# Fitting a nanobody to a helical face of a nucleotidyltransferase domain

How does a binder cover an oily patch without stranding the charges around it? This site, on a polymerase beta nucleotidyltransferase domain-containing protein, poses that problem: leucine, isoleucine and tyrosine share a mostly helical surface with arginine and several glutamates.

Target sequence: MCYTINEIKEKTVPIAREYGVKRMSLFGSYARGNANKESDVDIYIEKGKLKSLIRYYCFVSELEKALDCHVDVVTTGIEDKEFLDTIQSEGVLLYEEQGYGFRE

Starting nanobody: QVQLQESGGGLVQAGGSLRLSCAASAASFSIKGMGWYRQAPGKERAAAAAAVPGRPPIAADSVKGRFTISRDNAKNTVYLQMNSLKPEDTAVYYCAAAIRPRGLEDYWGQGTQVTVSS

The predicted pose of the binder on its target:
Amino acid sequence: MCYTINEIKEKTVPIAREYGVKRMSLFGSYARGNANKESDVDIYIEKGKLKSLIRYYCFVSELEKALDCHVDVVTTGIEDKEFLDTIQSEGVLLYEEQGYGFRE
Amino acid sequence: QVQLQESGGGLVQAGGSLRLSCAASAASFSIKGMGWYRQAPGKERAAAAAAVPGRPPIAADSVKGRFTISRDNAKNTVYLQMNSLKPEDTAVYYCAAAIRPRGLEDYWGQGTQVTVSS
């Protein structure tokens, strides 16, 4: 296992804040606790101020640089039903714009 | 300030090729990524391609395999090679640059017209 959830938070939250992401959650093998050294880090975001394609891919690039591994970033869009169930059942909140680690 | 200057647009027959250039002048700003958007008549501006450090070149599905973006970082210049052009590619093509994360918006050029006749 490459990272703990806390290590992922420490490396990624400053990036989400700088890019104006509204909300960021971990899902997939890291959220389930069965990641290995070859696992992607799976991240769900609500974009907030992160609107343009160029900035979106800059954001993904910075996450991959910070974690030194592939990061699969998913945002709201089409085809949400199975994915929303996954986020509801296993998602781990990493960041939300209204307060580090807290919701208003 | 970031200023972007597009060139290379024009009229071309279907099946032909064009190469667009965009030079960025950024006196004191670091440019994170550059790309191309296009706006066809009666449509909203949409992403066509992007060059972002640390990732392979990115192209929209509608142009994948036909358009290739490249970037010369030493010159802050991005190129769009457009092959196998179709009338549907007719649009104003805008160069865009994303500055460091704290910027709120991308910077845009004034656009260059590409017209593909049948």

All structures and binding effects here are computed, and none has been measured. Residues are numbered sequentially along each chain, without an antibody numbering scheme. Every edit is in the binder, and each round is compared with the working design, the best so far.

## The binding loops and the area around target Ile54

Q: What happens when CDR3 receives Ala96Pro and Gly103Tyr?

A: The pair is computed to be unfavorable. Ala96 only grazes target Ile54, and Gly103 target Arg55, yet the variant has no reliable pose. Proline's rigidity or tyrosine's bulk may distort the loop.

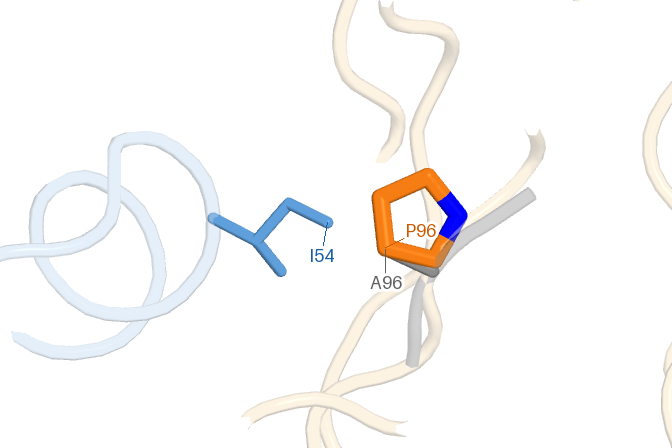
Ala96Pro beside target Ile54, with the old side chain gray, the new one orange and the target blue, as in all close-ups. The close-ups each come from a single predicted structure, whose polar contacts are dashed; only those that persist from model to model count as bonds in the text.

Q: How do Gly35Asp in CDR1, Arg55Gln in CDR2 and Glu105Tyr in CDR3 fare together?

A: The calculation disfavors them, and the pose becomes uncertain. Binder Arg55 normally lies against target Tyr57, Val60 and Ser61 and forms a salt bridge with Glu64, which neutral glutamine cannot do. Asp35 also brings charge near target Ile54, so the cause is ambiguous.

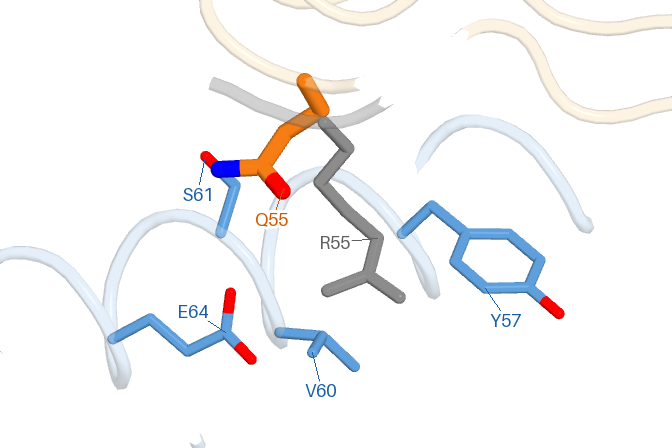
Arg55Gln laid onto the earlier pose, with target Tyr57, Val60, Ser61 and Glu64.

Q: What does Met34Trp do in CDR1?

A: It is computed to be about neutral. Both side chains merely brush target Ile54, so the larger ring adds no real packing.

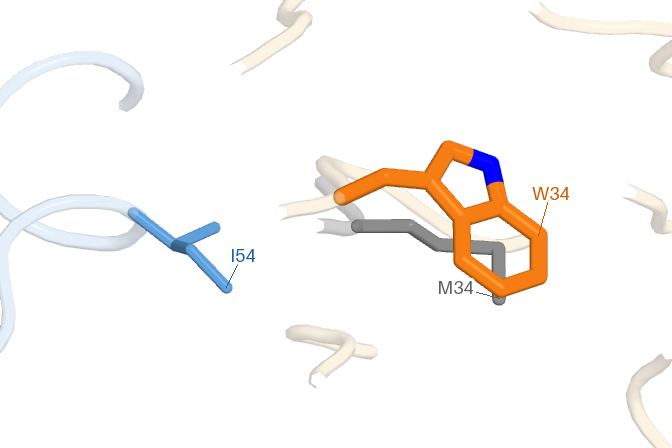
Met34Trp near target Ile54.

Q: What about Lys32Ile, Gly54Leu and Glu105Gln, one in each loop?

A: The calculation shows little change. Binder position 32 trades a salt bridge with target Glu62 for packing on Cys58, Leu54 reaches target Lys65, and Gln105 stays peripheral. A backbone hydrogen bond to target Arg55 moves from binder Pro101 to Ile99. Gains and losses may cancel.

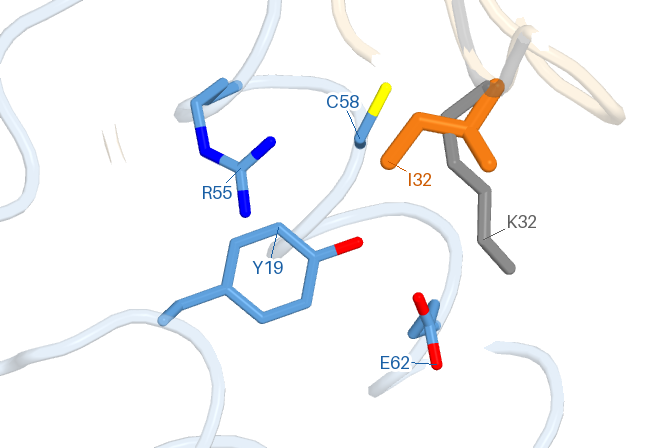
Lys32Ile with target Tyr19, Arg55, Cys58 and Glu62.

Q: How does Gly35Glu fare alone?

A: It is computed to be unfavorable, with no dependable pose. Gly35 sits just within reach of target Ile54, where an acid would probably be crowded and poorly hydrated. That also fits the earlier aspartate variant. The starting nanobody remains the working design.

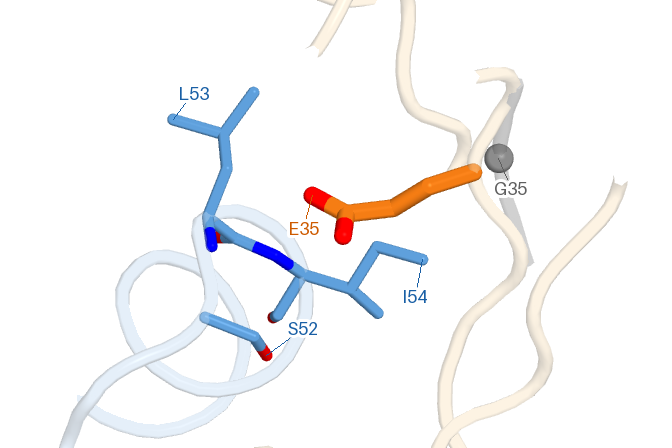
Gly35Glu laid onto the earlier pose, with target Ser52, Leu53 and Ile54.

## CDR2 and the helix around target Tyr57

Q: What follows from Lys32Leu in CDR1, Ile58Met in CDR2 and Ile99Val in CDR3?

A: The set is favored by the calculation and becomes the working design. Leu32 gives up target Glu62 to rest on Cys58, Met58 adds target Leu53 to its Tyr57 contact, and Val99 still only skims target Arg55.

CDR3 contacts shift too: binder Arg100 now pairs with target Glu18 and Glu62, and Leu104 meets target Lys49, while Pro101 lets go of target Tyr19 and Arg55. The design thus adds nonpolar contact while keeping a partner for Glu62, though no single edit can be credited.

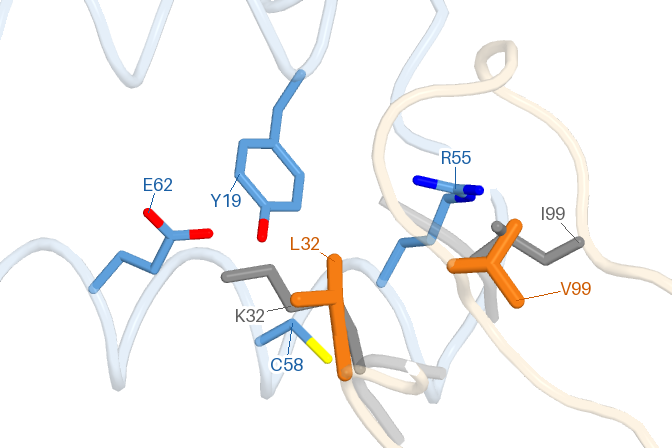
Lys32Leu and Ile99Val with target Tyr19, Arg55, Cys58 and Glu62.

Q: What is the effect of Val52Tyr in CDR2?

A: It is disfavored by the calculation. Valine nestles against target Tyr57 and Cys58, whereas tyrosine yields no trustworthy pose. The space is probably too tight for a ring.

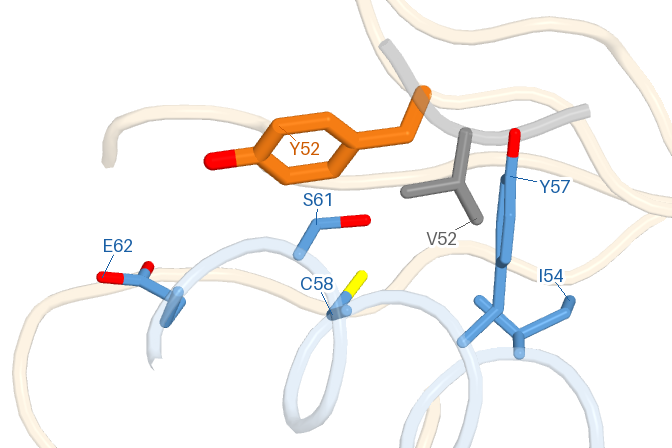
Val52Tyr with target Ile54, Tyr57, Cys58, Ser61 and Glu62.

Q: And Pro53Asp, next door?

A: This edit is computed to be roughly neutral and is not kept. The hydrogen bond to target Ser61 uses the binder's backbone, so it survives the swap. Binder Met58 loses target Leu53 at little apparent cost.

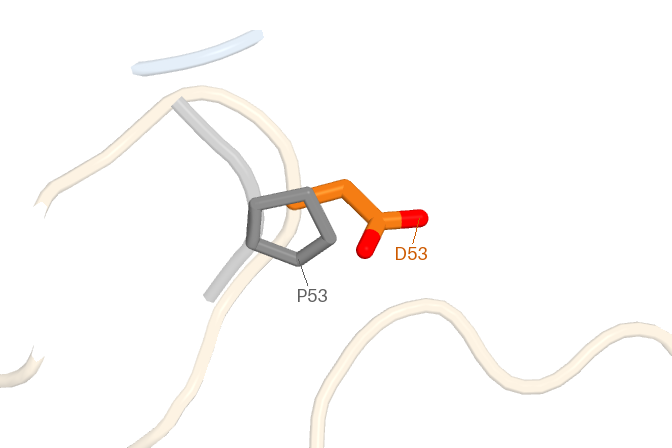
Pro53Asp, with no target residue close enough to be drawn.

Q: What does Arg55Tyr do in the same loop?

A: The calculation disfavors it. Tyrosine keeps the packing on target Val60 and Ser61 and adds Tyr57, but forfeits the salt bridge with Glu64. Binder Met58 again loses target Leu53, which was tolerated before, so the missing charge is the likelier cause, consistent with the glutamine variant.

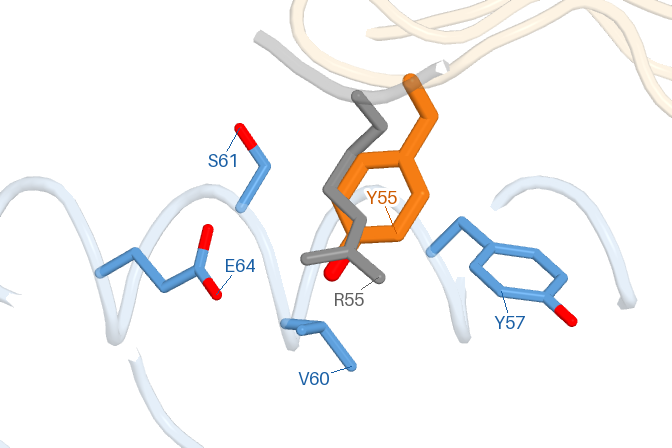
Arg55Tyr with target Tyr57, Val60, Ser61 and Glu64.

## CDR3 and its neighbors around target Arg55

Q: How do Leu32Trp, Ala98Met and Val99Glu behave together?

A: They are computed to be strongly unfavorable, and no clear pose emerges. Leu32 rests on target Cys58 and Ala98 on target Arg55, so larger residues may overfill those spaces. Glu99 also adds an acid to a site already rich in them.

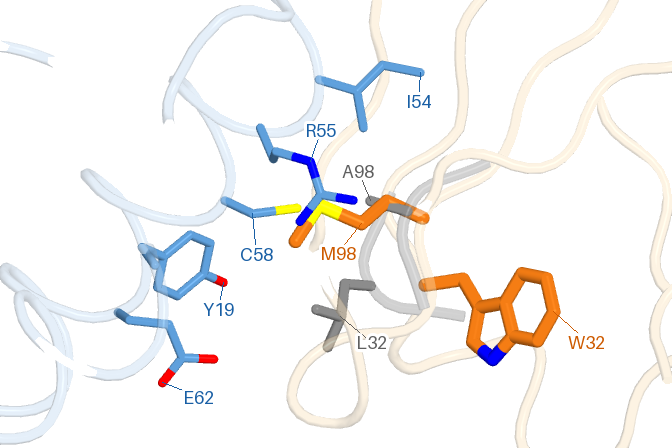
Ala98Met and Leu32Trp with target Tyr19, Ile54, Arg55, Cys58 and Glu62.

Q: What comes of Met58Phe, Arg102Asp and Asp106Trp?

A: The calculation strongly disfavors the trio and cannot place it reliably. Tryptophan cannot reproduce Asp106's salt bridge with target Arg55 and is unlikely to keep its hydrogen bond to Ser52. Phe58 also stiffens the side chain facing target Leu53 and Tyr57, while Arg102 has no steady contact to lose.

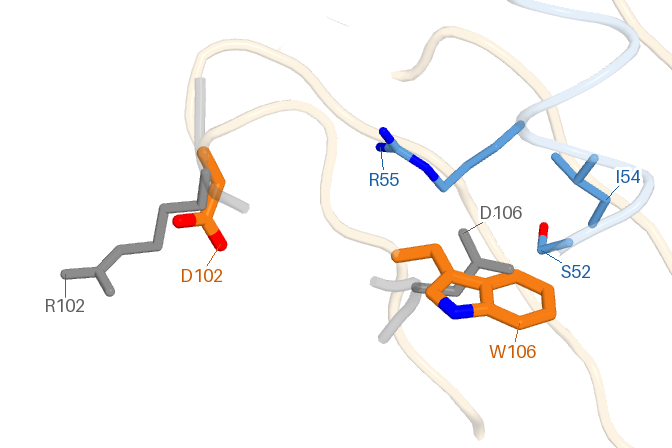
Asp106Trp and Arg102Asp with target Ser52, Ile54 and Arg55.

Q: What if CDR2 takes Val52Ala and Met58Val?

A: The result is computed to be unfavorable. Ala52 still meets target Tyr57 and Cys58, but Val58 holds only Tyr57, losing Leu53. Binder Ala50 gains target Ile54, and binder Arg55 and Pro56 gain Tyr57, yet the smaller side chains may fill the interface less well.

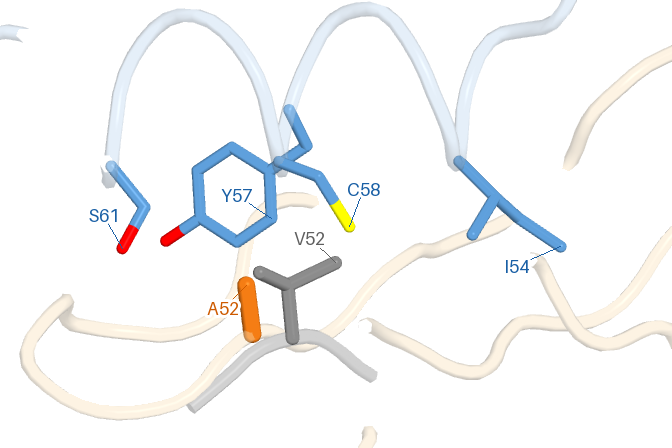
Val52Ala with target Ile54, Tyr57, Cys58 and Ser61.

Q: How does Val52Ala fare with Gly54Asn and Asp106Ser?

A: This combination is strongly disfavored by the calculation, leaving the pose unresolved. Besides trimming position 52 and enlarging a glycine near target Ser61 and Glu64, it removes the charge that pairs with target Arg55. That loss, shared with the Asp106Trp variant, is a plausible contributor.

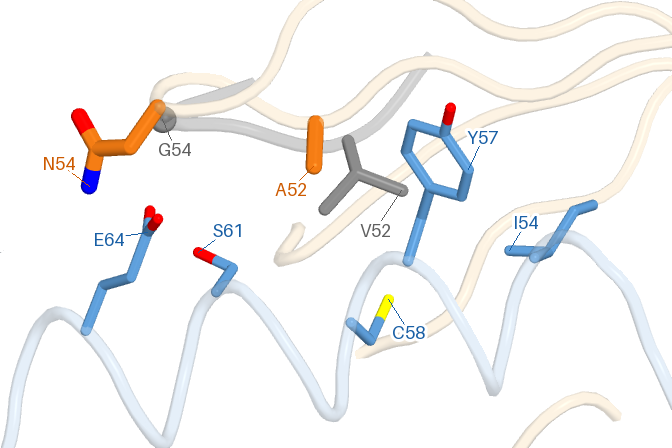
Val52Ala and Gly54Asn with target Ile54, Tyr57, Cys58, Ser61 and Glu64.

Q: What about Met34Pro, Val99Glu and Arg100Lys?

A: They are computed to be highly unfavorable, with no convincing pose. Lysine keeps the charge but lacks the broad guanidinium group with which Arg100 spans target Glu18 and Glu62. Pro34 may instead disturb the backbone, or Glu99 may compete for the lysine.

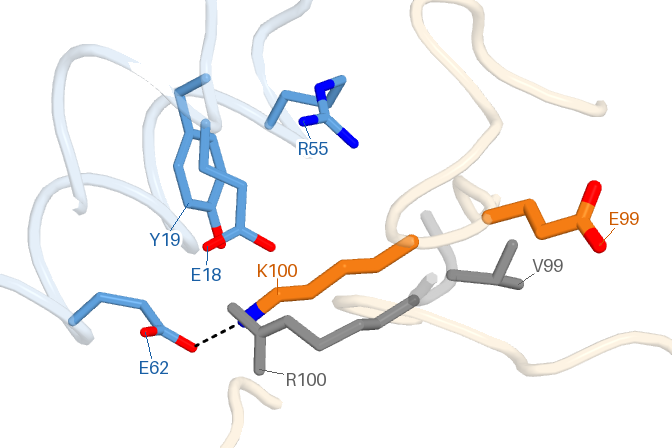
Arg100Lys and Val99Glu with target Glu18, Tyr19, Arg55 and Glu62.

## The patch around target Leu53 and its borders

Q: What does Ala50Leu do at the base of CDR2?

A: It is favored by the calculation and joins the working design. Alanine hardly reaches target Leu53 and Ile54, whereas leucine packs against Leu53 and Tyr57, and binder Arg55 gains Tyr57 too. Binder Tyr37 loses its hydrogen bond to the backbone of target Leu53, and Ala47 and Met58 lose that residue as well. Filling a hydrophobic gap appears to outweigh these losses.

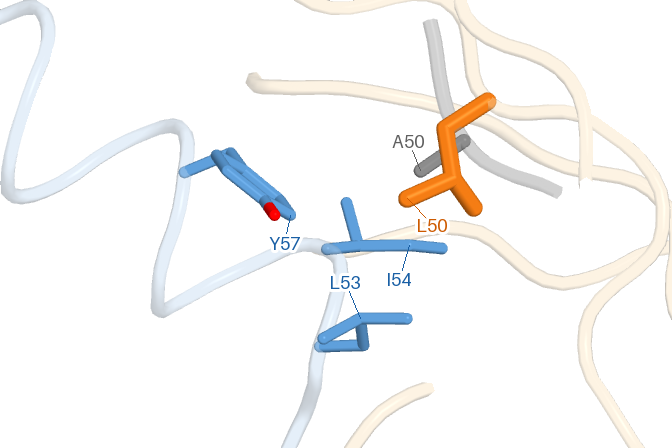
Ala50Leu with target Leu53, Ile54 and Tyr57.

Q: How do Leu50Gln and Gly54Pro compare?

A: The calculation strongly disfavors them. Gln50 keeps target Leu53 but loses Tyr57. Pro54 stays at the fringe of target Ser61, while binder Pro53 loses its hydrogen bond to that serine and Leu32 gains target Cys58. A polar group in the oily patch and a stiffened turn could each hurt.

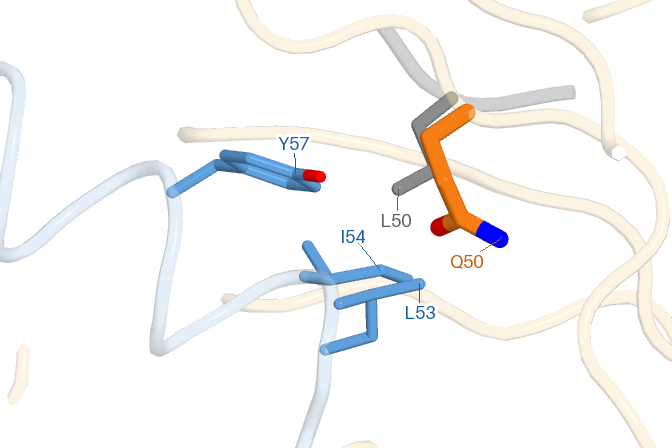
Leu50Gln with target Leu53, Ile54 and Tyr57.

Q: What happens with Ala96Phe at the base of CDR3?

A: It is computed to be strongly unfavorable. The ring reaches target Ile54, which alanine only grazes, but binder Tyr37 and Ala98 lose that residue, and Gly103 loses its backbone hydrogen bond to target Arg55. The bulk seems to push its neighbors away.

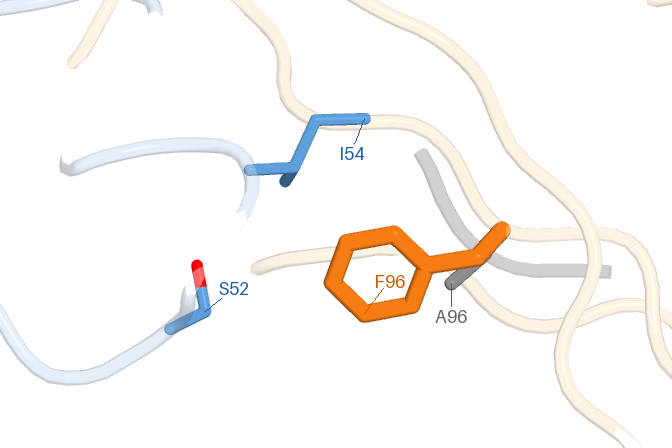
Ala96Phe with target Ser52 and Ile54.

Q: What does Met34Trp do alongside Pro101Gly in CDR3?

A: The pair is computed to be favorable and is carried forward. Position 34 still just brushes target Ile54, and position 101 has no steady contact before or after. Binder Arg55 gains a hydrogen bond to target Ser61, while Tyr37 loses target Ile54. These contacts explain little. Glycine may relax the loop, but it is never tried alone.

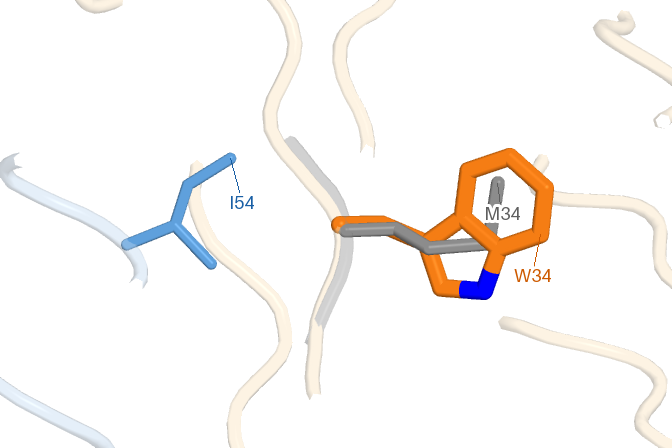
Met34Trp beside target Ile54.

Q: What results from Val52Gly, Leu104Tyr and Asp106Asn?

A: The set is disfavored by the calculation. Gly52 nearly loses target Tyr57 and Cys58, and Asn106 keeps the hydrogen bond to target Ser52 but not the salt bridge with Arg55. The binder's own Arg55 loses its hydrogen bond to target Ser61.

Tyr104 retains leucine's contacts with target Tyr19, Lys49 and Arg55 and adds Gly20, while binder Tyr37, Pro53 and Pro56 gain target Ile54, Cys58 and Tyr57, respectively. These additions apparently cannot offset the losses.

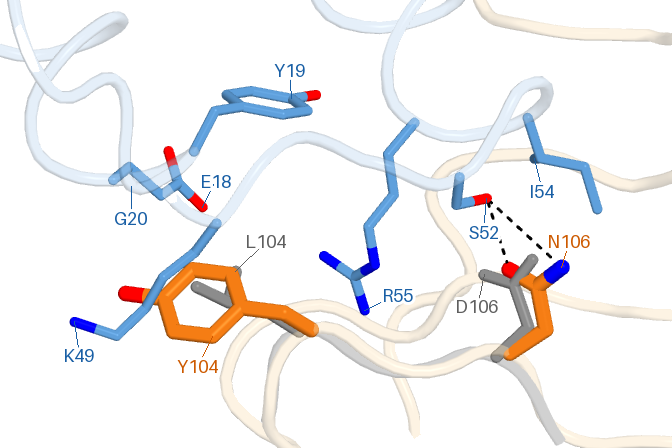
Leu104Tyr and Asp106Asn with target Glu18, Tyr19, Gly20, Lys49, Ser52, Ile54 and Arg55.

## What this target wants

The best design carries Lys32Leu, Met34Trp, Ala50Leu, Ile58Met, Ile99Val and Pro101Gly. It is computed to be far more favorable than the start, with a confidently modelled interface.

Final nanobody: QVQLQESGGGLVQAGGSLRLSCAASAASFSILGWGWYRQAPGKERAAAALAVPGRPPMAADSVKGRFTISRDNAKNTVYLQMNSLKPEDTAVYYCAAAVRGRGLEDYWGQGTQVTVSS

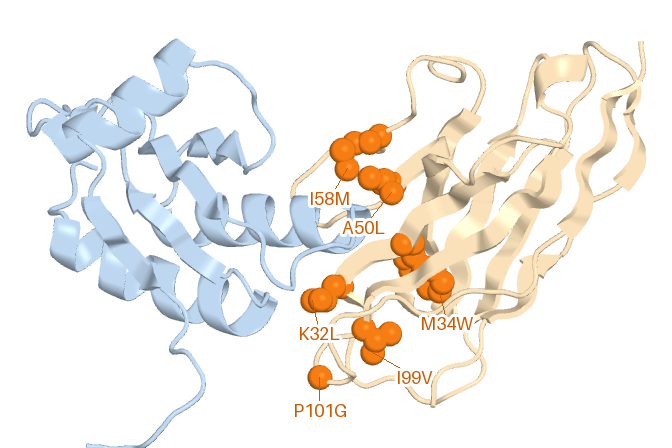
The final complex, target pale blue and binder pale orange, with side chains that differ from the start as orange spheres.

The predictions favor medium-sized nonpolar side chains over target Leu53, Tyr57 and Cys58, supplied by binder Leu50, Val52 and Met58. Binder Leu32 and Leu104 cover target Tyr19, and little Ala98 fits against target Ile54 and Arg55.

Around that core, they favor matched charges: binder Arg55 for target Glu64, Arg100 for target Glu18 and Glu62, and Asp106 for target Arg55 and the neighboring Ser52. Backbone hydrogen bonds complete the modelled interface, from binder Pro53 to target Ser61 and from Val99, Gly103 and Leu104 to target Arg55.

Single edits argue against an acid at binder position 35, an aromatic ring at 52 or 96, and losing the charge at 55. Combined edits suggest, less firmly, avoiding a smaller residue at 52, a polar one at 50, glutamate at 99, and replacement of Arg100 or Asp106. An added contact seems to help when it fills a gap and leaves the charged pairs intact.